How single mutations change a minibinder's predicted grip on a ribosomal subunit interface protein

The target is a ribosomal subunit interface protein from a Planctomycetota bacterium: MKISITCRHSDFPQSLQSHTAAHVQSLERFGEHFESGEIVFDTEHGETTCELILHRHSGKPFVAKDSCDDARAAIDHVVDKARVQIIKYKEKHSAKSRRHEETLYRASIDPNAPSDTNNDQA
The binder at the start is a 90-residue minibinder: GEEEEEEEEFEEFLRYLESRFDRFLRQLDEDDEDENEDKEYQILLAFIYDLYFQFESFLEENGIEPTEEMTERFRELIRKLFERFRRRRR

The two are predicted to dock like this:
């Protein structure tokens, strides 16, 4: 997708712009191919507001907005919100993609036995 | 030394990921959710997949070769977050 980043009232370091582009680009993994992603940062009085608009080929865009005193946190929270919207809207990914995600998770949690005692811990 | 700085930055990175998870949980709770368990599990897995992506990005940005110790510390965080998600459900 095409990614456009606008910064108002503040300059952003290149590392944040690269992070933002990569993180927003990763959203295509959970949905269909997006036409573009527009990101606007607006920093005033030590608070950064980030808004993301994901334009689809058809249908209304996904829109997410959040604010934080740290700009990297603001974009990360916005991407987290957008990911949830995409998943809820698109029902499920293909079974193949879901299986890959489960494999990575299982490898990180239990390299040997898949079935532990599942109990609520107090 | 330089190893101490890398460890401190890595510990800060892990704390940051946990704070992202805290906010993620708050956002889920604020939604009026009647999501079934299967859908919520998919949302959690997608969030965890992004954490793996960010771990790789952190290593690349800092020019760090992943060690078994760093990978295990990251896995420990993932286990912690998964347990916290399950407890919050109930």
């Amino acid at each position: 997708m095409k990614i456009s980043i606008t910064c108002r009232h503040s300059d952003f370091p290149q590392s944040l712009q690269s992070h933002t582009a990569a993180h927003v680009q990763s959203l295509e993994r959970f949905g269909e191919h997006f036409e573009s992603g527009e990101i606007v940062f607006d920093t005033e009085h030590g608070e950064t507001t980030c808004e993301l608009i994901l334009h689809r080929h058809s249908g209304k865009p996904f829109v997410a907005k959040d604010s934080c005193d740290d700009a990297r946190a603001a974009i990360d929270h916005v991407v987290d919100k957008a990911r949830v919207q995409i998943i809820k809207y698109k029902e499920k990914h293909s079974a193949k993609s879901r299986r890959h995600e489960e494999t990575l998770y299982r490898a990180s949690i239990d390299p040997n036995a898949p079935s532990d005692t599942n109990n609520d811990q107090a | 030394g330089e190893e101490e700085e890398e460890e401190e930055e890595f510990e800060e990175f892990l704390r940051y990921l946990e704070s992202r998870f805290d906010r993620f949980l708050r956002q889920l709770d604020e939604d009026d959710e009647d999501e079934n368990e299967d859908k919520e599990y998919q949302i959690l897995l997608a969030f965890i997949y992004d954490l793996y992506f960010q771990f790789e990005s952190f290593l690349e940005e800092n020019g760090i070769e992943p060690t078994e110790e760093m990978t295990e510390r990251f896995r420990e965080l993932i286990r912690k977050l998964f347990e916290r998600f399950r407890r919050r459900r109930r």

The binding changes below are computed, not measured: a model predicts each complex and judges its interface, and whether any of these designs really binds is unknown.

The site on the target is mostly helical. One helix offers S15, H19, A22, H23, S26, R29 and F30. A second offers R72, A73, D76, H77, V79, D80, K81, R83, V84, I87, K88, E91 and K92. Two strand residues, D66 and S67, lie at the edge. The surface is therefore mixed: basic residues such as R72, R83, K88 and K92, acidic ones such as D66, D76 and D80, and greasy patches around V84 and I87 and around A22 and F30.

The starting binder meets this surface with helix 1, the loop after it, and helix 2. On helix 1, Y16 packs against target A73 and hydrogen-bonds to target D76, R20 pairs with target D80, and R23 pairs with target D66. In the loop, D31 and E35 pair with target K88. On helix 2, I43, A46, F47, Y49 and D50 run along the middle of the site. Part of helix 2, together with helix 3, also touches the later stretch of the target, from R98 to I109.

Each trial changes the current lead, meaning the best design so far. A mutation is kept only if the result is predicted to bind better.

Trial 1. If I43→F were the only difference from the current lead, would binding remain the same?
Prediction: No, it would decrease, and by a large margin; the current lead stays. Binder I43, on helix 2, packs against target V84, I87 and K88. The phenylalanine packs against the same three, but the binder shifts in its predicted pose, and Q27 loses its hydrogen bond to target D66. One inference is size: the flat aromatic ring is bulkier than isoleucine and may not fit here without moving the binder.

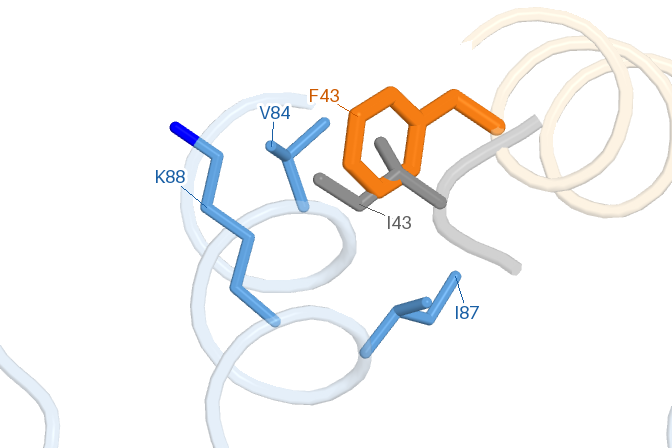
Close-up of I43→F, with the old side chain gray, the new one orange, and target residues V84, I87 and K88 blue. In every panel, a dashed line is a polar contact in that particular model; the text counts only contacts that most of the models share.

Trial 2. What does R79→G do to binding?
Prediction: It weakens binding, and the current lead stays. Binder R79, on helix 3, hydrogen-bonds to the backbone of target S108 and I109 and packs against I109. Glycine has no side chain, so all of that goes. The pose shifts too, and binder Y52 and R75 lose their contacts with target S108. The likely reason is the loss of the long, polar arginine side chain that held this outer part of the target.

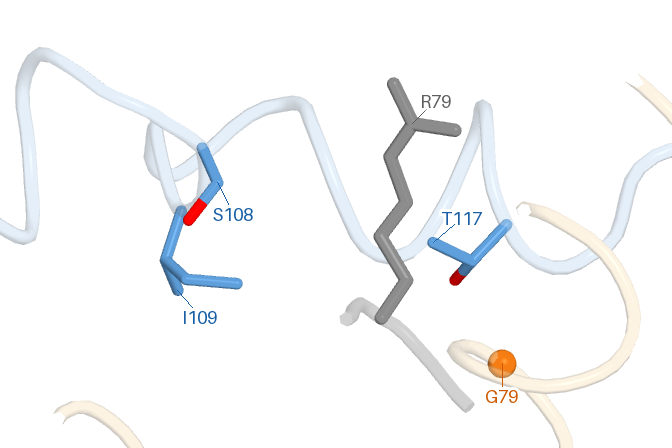
Close-up of R79→G, with target residues S108, I109 and T117.

Trial 3. Should I prioritize R87→G when choosing which binders to make?
Prediction: No, deprioritize it; binding falls, and the current lead stays. Binder R87 sits near the end of helix 3 and has no steady contact with the target, either as arginine or as glycine. Some contacts elsewhere disappear: I48 leaves target Y105, while Y52 and R75 leave target S108. Nothing at position 87 itself accounts for the drop, so its cause stays open.

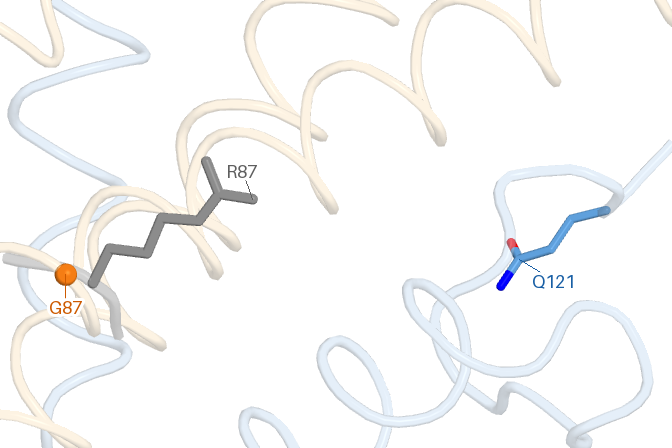
Close-up of R87→G, with target residue Q121.

Trial 4. If F47→K were the only difference from the current lead, would binding remain the same?
Prediction: No, it would decrease sharply, and the current lead stays. Binder F47, in the middle of helix 2, packs against target D80. Lysine forms a salt bridge with D80, which looks attractive on paper, but it also brings a positive charge close to target R83. That repulsion may be what spoils the exchange. A new salt bridge is not a gain in itself; its neighbors matter as well.

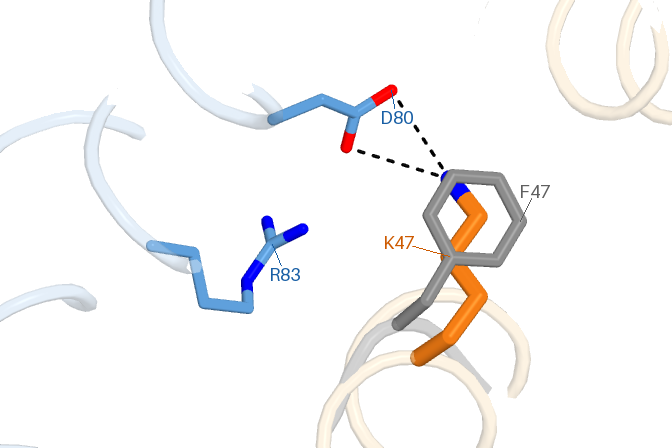
Close-up of F47→K, with target residues D80 and R83.

Trial 5. What does S57→E do to binding?
Prediction: It strengthens binding, and S57→E is carried forward into a new current lead. Binder S57, toward the end of helix 2, has no steady contact with the target. Glutamate reaches target H19 and H23 with hydrogen bonds, packs against H19, and forms a salt bridge with target R72. A few contacts with the later stretch of the target are lost, including those of I48 with Y105 and Y52 with S108. The probable benefit is charge: an acidic side chain now faces a basic residue that the serine left unused.

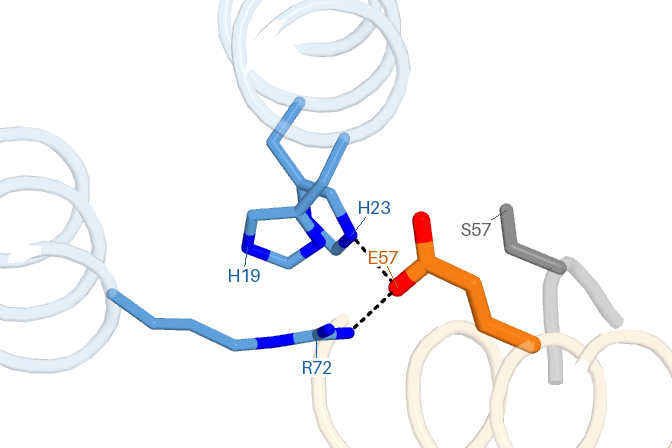
Close-up of S57→E, with target residues H19, H23 and R72.

Trial 6. Should I prioritize A46→T when choosing which binders to make?
Prediction: No, deprioritize it; binding falls by a large margin, and the current lead stays. Binder A46, on helix 2, packs against target F30 and R83. Threonine keeps both contacts and adds one with target I87, so the contact list alone would suggest no harm. A plausible reason is room: threonine is larger than alanine, and this spot may be too tight for it.

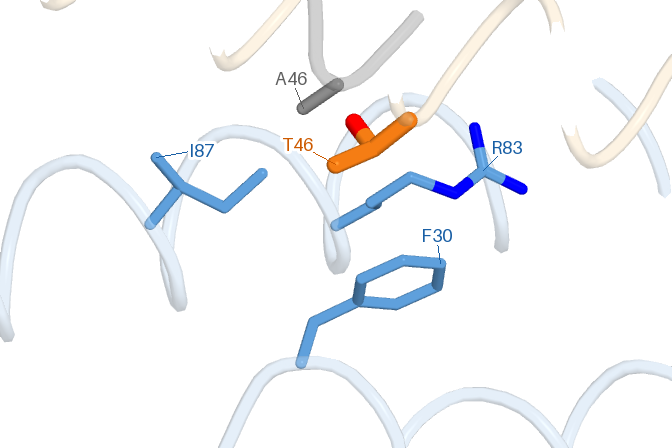
Close-up of A46→T, with target residues F30, R83 and I87.

Trial 7. If E33→I were the only difference from the current lead, would binding remain the same?
Prediction: No, it would decrease, and the current lead stays. Binder E33, in the loop between helices 1 and 2, forms a salt bridge with target K88. Isoleucine has no charge and makes no steady contact. Binder E35 loses its own pairing with K88 at the same time. The simplest inference is that this loop needs negative charge to answer the target's lysines.

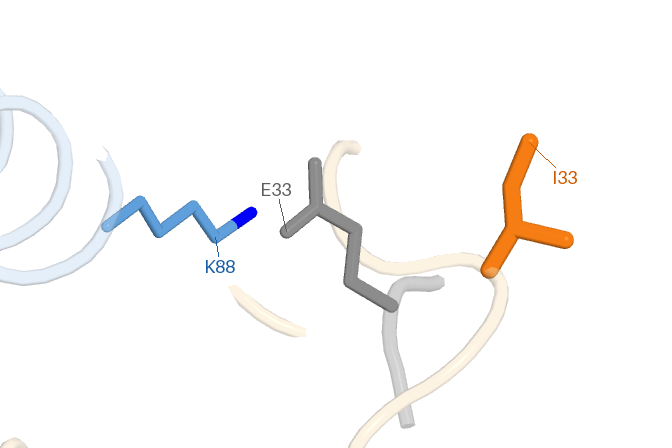
Close-up of E33→I, with target residue K88.

Trial 8. What does Q54→S do to binding?
Prediction: It strengthens binding, and the current lead now carries Q54→S along with S57→E. Binder Q54, on helix 2, packs against target H23 and hydrogen-bonds to target D76. Serine is shorter; it gives up the bond to D76 and only grazes H23. The pose shifts, K39 gains packing against target I87, and Y41 loses its contacts with R106 and D110. On balance these contacts do not explain the improvement, which is a useful reminder that fewer contacts can still score as better binding.

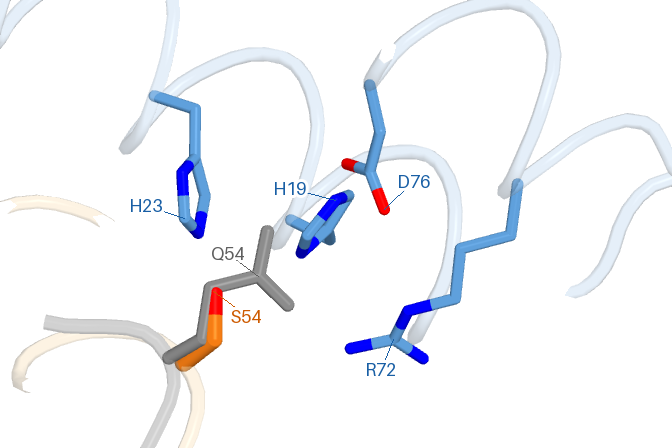
Close-up of Q54→S, with target residues H19, H23, R72 and D76.

Trial 9. Should I prioritize A46→L when choosing which binders to make?
Prediction: No, deprioritize it; binding falls by a large margin, and the current lead stays. The alanine at binder position 46 packs against target F30 and R83. With leucine, the model does not settle on a placement that can be trusted, so no new contacts can be read. Leucine is much bulkier than alanine, and the result agrees with the threonine trial at this position: size appears to be the problem, whether the added side chain is polar or greasy.

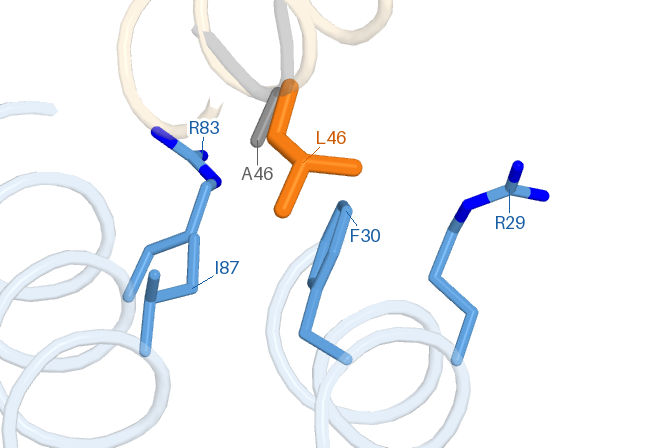
Close-up of A46→L, with the variant laid onto the earlier design's pose and target residues R29, F30, R83 and I87.

Trial 10. If F47→W and Y49→P were the only differences from the current lead, would binding remain the same?
Prediction: No, it would decrease, and the current lead stays. Both positions are on binder helix 2. Tryptophan at 47 still packs against target D80, as phenylalanine does. Proline at 49 keeps the packing against target R29 and adds E101 and L104. The pose shifts, however, and K39 leaves target E91 while I43 leaves K88. Proline is known to disturb helices, which may contribute, but the two mutations came together and their effects cannot be separated.

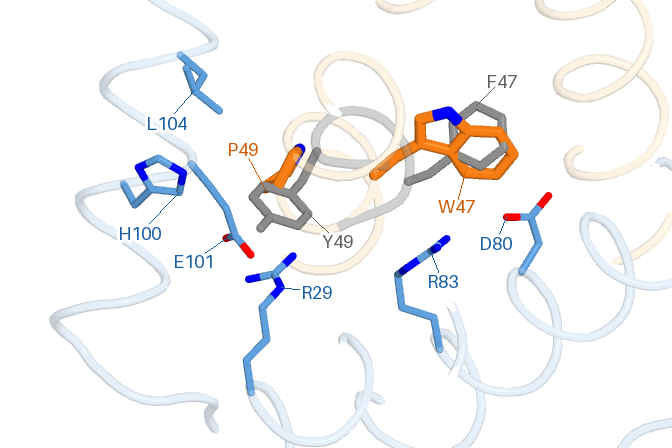
Close-up of Y49→P and F47→W, with the old binder laid onto the new pose and target residues R29, D80, R83, H100, E101 and L104.

Trial 11. What do Y16→R and E57→L, made together, do to binding?
Prediction: They weaken binding, and the current lead stays. Binder Y16, on helix 1, packs against target A73 and hydrogen-bonds to target D76; arginine loses both and sits near target R72, which has the same charge. At position 57, leucine packs against target H19 and A22 but gives up the salt bridge with R72 and the hydrogen bonds to H19 and H23. Both changes make the binder less suited to the positive charge of R72, a likely reason for the drop, though this pair cannot show how much each one costs.

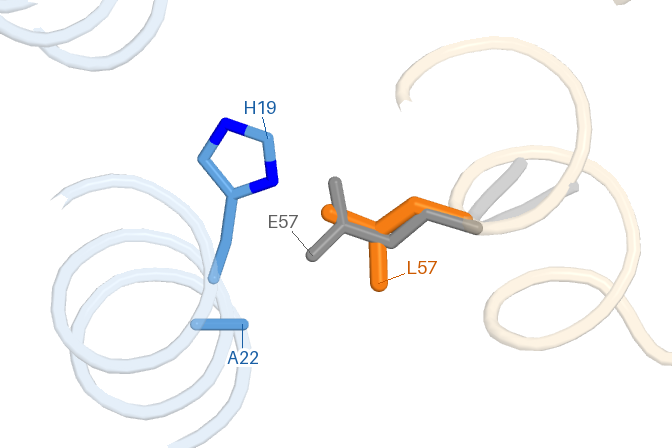
Close-up of E57→L, with the old binder laid onto the new pose and target residues H19 and A22.

Trial 12. Should I prioritize Y16→F with R23→K when choosing which binders to make?
Prediction: No, deprioritize the pair; binding falls, and the current lead stays. Both residues are on binder helix 1. Phenylalanine at 16 still packs against target A73, and now R72, but has no hydroxyl group and loses the hydrogen bond to target D76. Lysine at 23 keeps the salt bridge with target D66 and the packing against H77, but not the hydrogen bond to H77. Each change removes a polar contact while keeping the general character of the side chain, so lost hydrogen bonding is a fair inference, with the share of each mutation unknown.

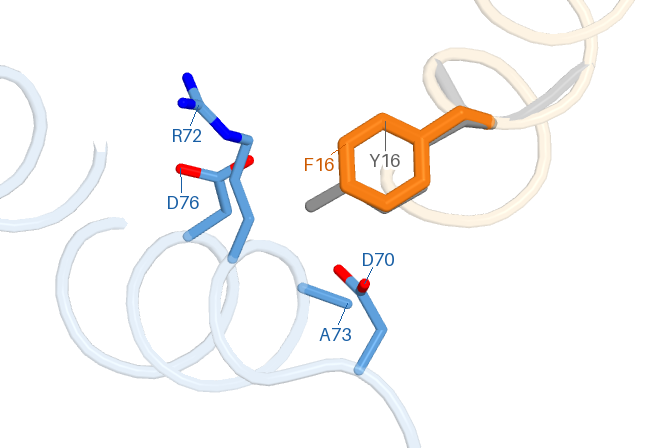
Close-up of Y16→F, with the old binder laid onto the new pose and target residues D70, R72, A73 and D76.

Trial 13. If K39→L and F53→M were the only differences from the current lead, would binding remain the same?
Prediction: No, it would increase, and both mutations join S57→E and Q54→S in the current lead. Binder K39, at the start of helix 2, packs against target I87 and E91; leucine keeps only E91. Binder F53, further along the helix, packs against target A22 and H23; methionine keeps both and adds S26. Elsewhere, R20 gains a salt bridge with target D76, and Y49 gains packing against F30. Methionine's flexible side chain may suit the groove near A22, but the pair was tried only together, so neither mutation can take the credit.

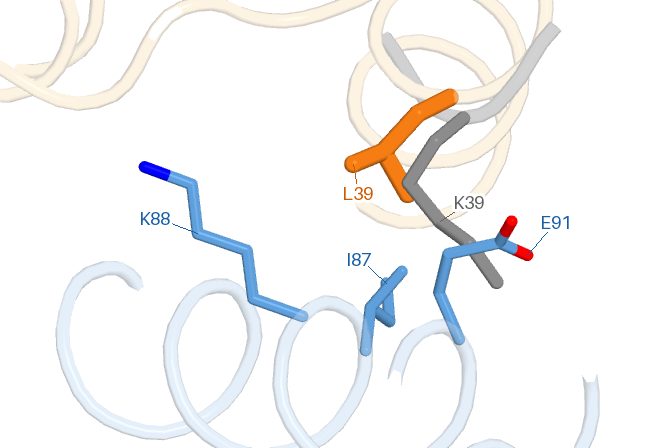
Close-up of K39→L, with target residues I87, K88 and E91.

Trial 14. What does E61→Q do to binding?
Prediction: Nothing notable; binding holds steady, and the current lead stays. Binder E61, near the end of helix 2, forms a salt bridge with target R72. Glutamine is similar in size but uncharged, so the salt bridge goes and only a glancing touch on target S15 remains. E57 also loses its hydrogen bond to H23. A reasonable inference is that E57, which still pairs with R72, makes the second acidic partner dispensable.

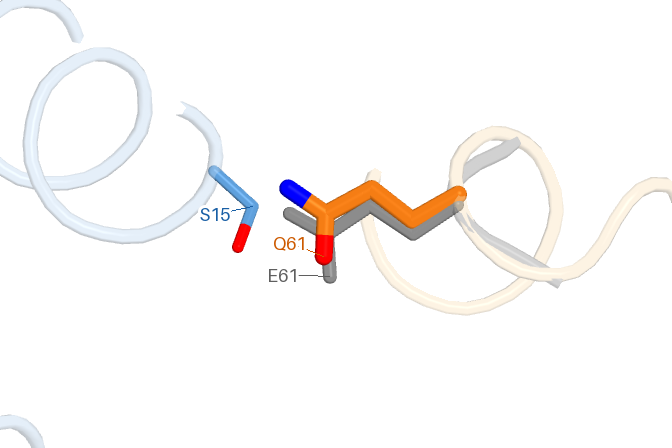
Close-up of E61→Q, with the old binder laid onto the new pose and target residue S15.

Trial 15. Should I prioritize Y49→M when choosing which binders to make?
Prediction: No particular reason; binding is about unchanged, and the current lead stays. Binder Y49, on helix 2, hydrogen-bonds to target R29 and packs against R29 and F30. Methionine has no hydroxyl group and no ring, and it keeps only a faint contact with R29. Since so much contact is lost at so little cost, the tyrosine's contacts seem to add little here.

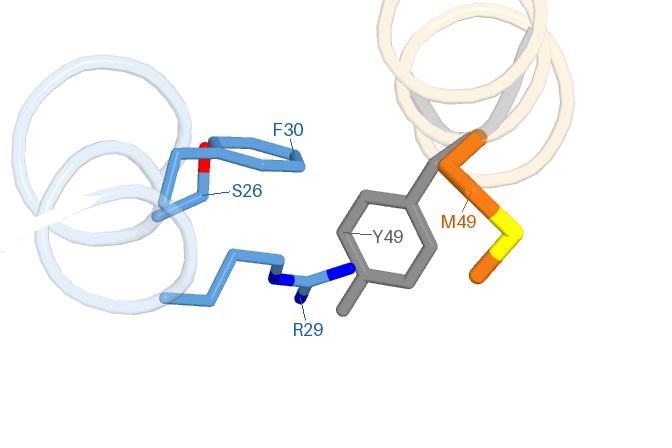
Close-up of Y49→M, with target residues S26, R29 and F30.

Trial 16. If E33→D were the only difference from the current lead, would binding remain the same?
Prediction: Yes, it would remain about the same, and the current lead stays. Binder E33, in the loop, now forms its salt bridge with target K92. Aspartate, one carbon shorter, pairs with both K88 and K92. The negative charge is preserved, which probably explains the steady result and contrasts with the loss seen when isoleucine removes that charge.

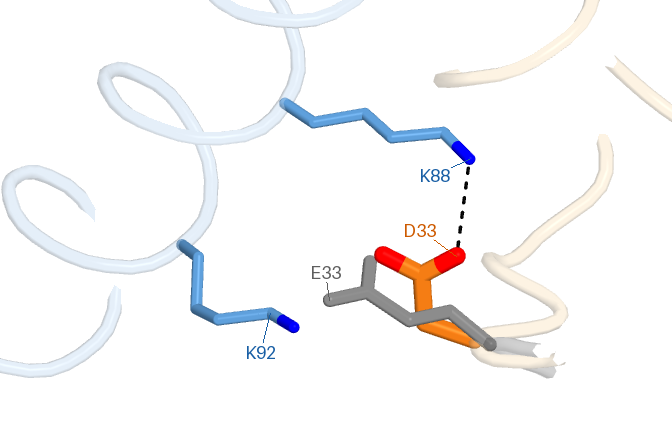
Close-up of E33→D, with target residues K88 and K92.

Trial 17. What does E57→Y do to binding?
Prediction: It weakens binding, and the current lead stays. Binder E57 hydrogen-bonds to target H19 and H23, packs against both, and forms a salt bridge with R72. Tyrosine packs against target A22 instead and keeps none of these. This time position 57 changes alone, so the drop belongs to it. The likely cause is the missing negative charge opposite R72, which also fits the result of the pair that included leucine here.

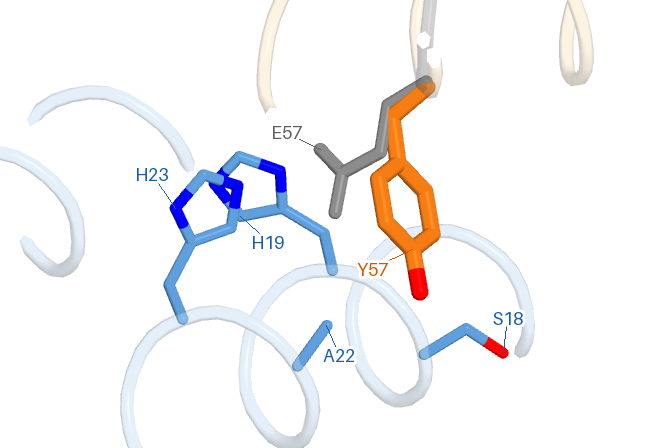
Close-up of E57→Y, with the old binder laid onto the new pose and target residues S18, H19, A22 and H23.

Trial 18. Should I prioritize E35→S when choosing which binders to make?
Prediction: No particular reason; binding is about unchanged, and the current lead stays. Binder E35, in the loop, pairs with target K88 in the starting design but has no steady contact in the current lead. Serine has none either. With no contact to lose, a flat result is what one would expect.

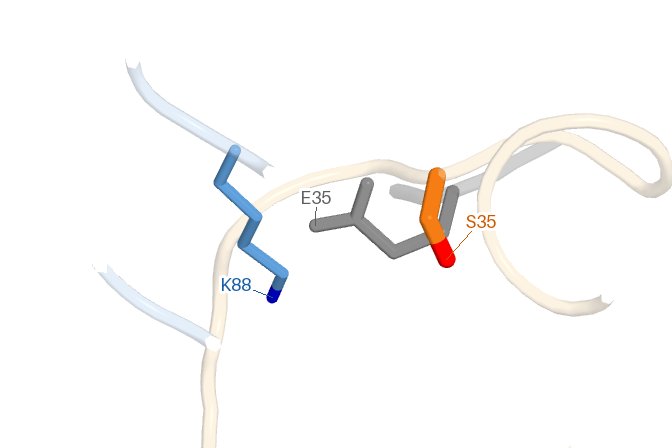
Close-up of E35→S, with target residue K88.

Trial 19. If F24→V were the only difference from the current lead, would binding remain the same?
Prediction: Yes, it would remain about the same, and the current lead stays. Binder F24, on helix 1, only brushes target V84. Valine is smaller and packs against target D80 instead, while Y16 gains packing against D76 and Q27 against V84. The old contact was slight, so replacing it probably changes little.

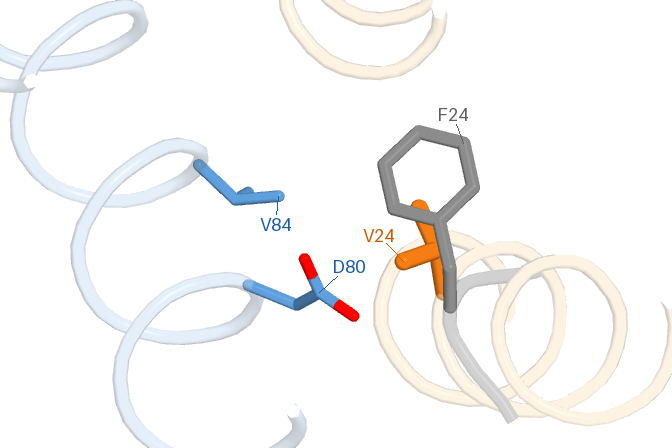
Close-up of F24→V, with the old binder laid onto the new pose and target residues D80 and V84.

The best design is the one reached in trial 13, which carries S57→E, Q54→S, K39→L and F53→M. It is predicted to bind far better than the starting binder: GEEEEEEEEFEEFLRYLESRFDRFLRQLDEDDEDENEDLEYQILLAFIYDLYMSFEEFLEENGIEPTEEMTERFRELIRKLFERFRRRRR

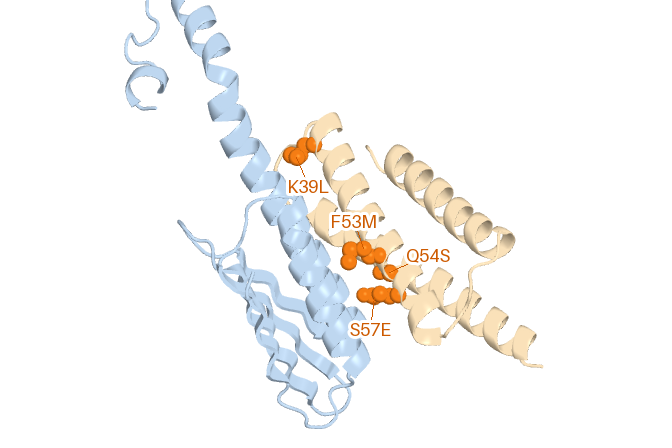
The whole final complex, with the target pale blue, the binder pale orange, and the side chains that differ from the start shown as orange spheres.

What does this target want from a binder? The predictions favor an acidic residue at binder position 57, facing target R72, H19 and H23. Adding glutamate there helps, and replacing it with tyrosine hurts. A second acid at 61 looks optional while 57 is in place. In the loop, position 33 favors a negative charge near target K88 and K92; glutamate and aspartate serve about equally, and isoleucine does not.

In the middle of helix 2, the predictions favor shape over extra contacts. Position 46 should stay as small as alanine, and position 43 favors isoleucine over phenylalanine against V84, I87 and K88. Position 47 favors phenylalanine over lysine, while tryptophan was tried only alongside a proline, so it remains unsettled. Position 54 favors serine over glutamine, for reasons the contacts do not show. Leucine at 39 and methionine at 53 are favored as a pair, with their separate value unknown.

On helix 1, keeping Y16 and R23 is the cautious choice, since every change there came with a second mutation and predicted binding fell. R20 and D50 pair with acidic and basic target residues respectively, but neither was tested. On helix 3, the predictions favor keeping arginine at 79 and 87 rather than glycine, although they were tested only in the starting design. Positions 24, 35 and 49 tolerate the single changes tried.

The main things to avoid are bulk at 46, a positive charge at 47 beside R83, and the loss of negative charge at 33 or 57.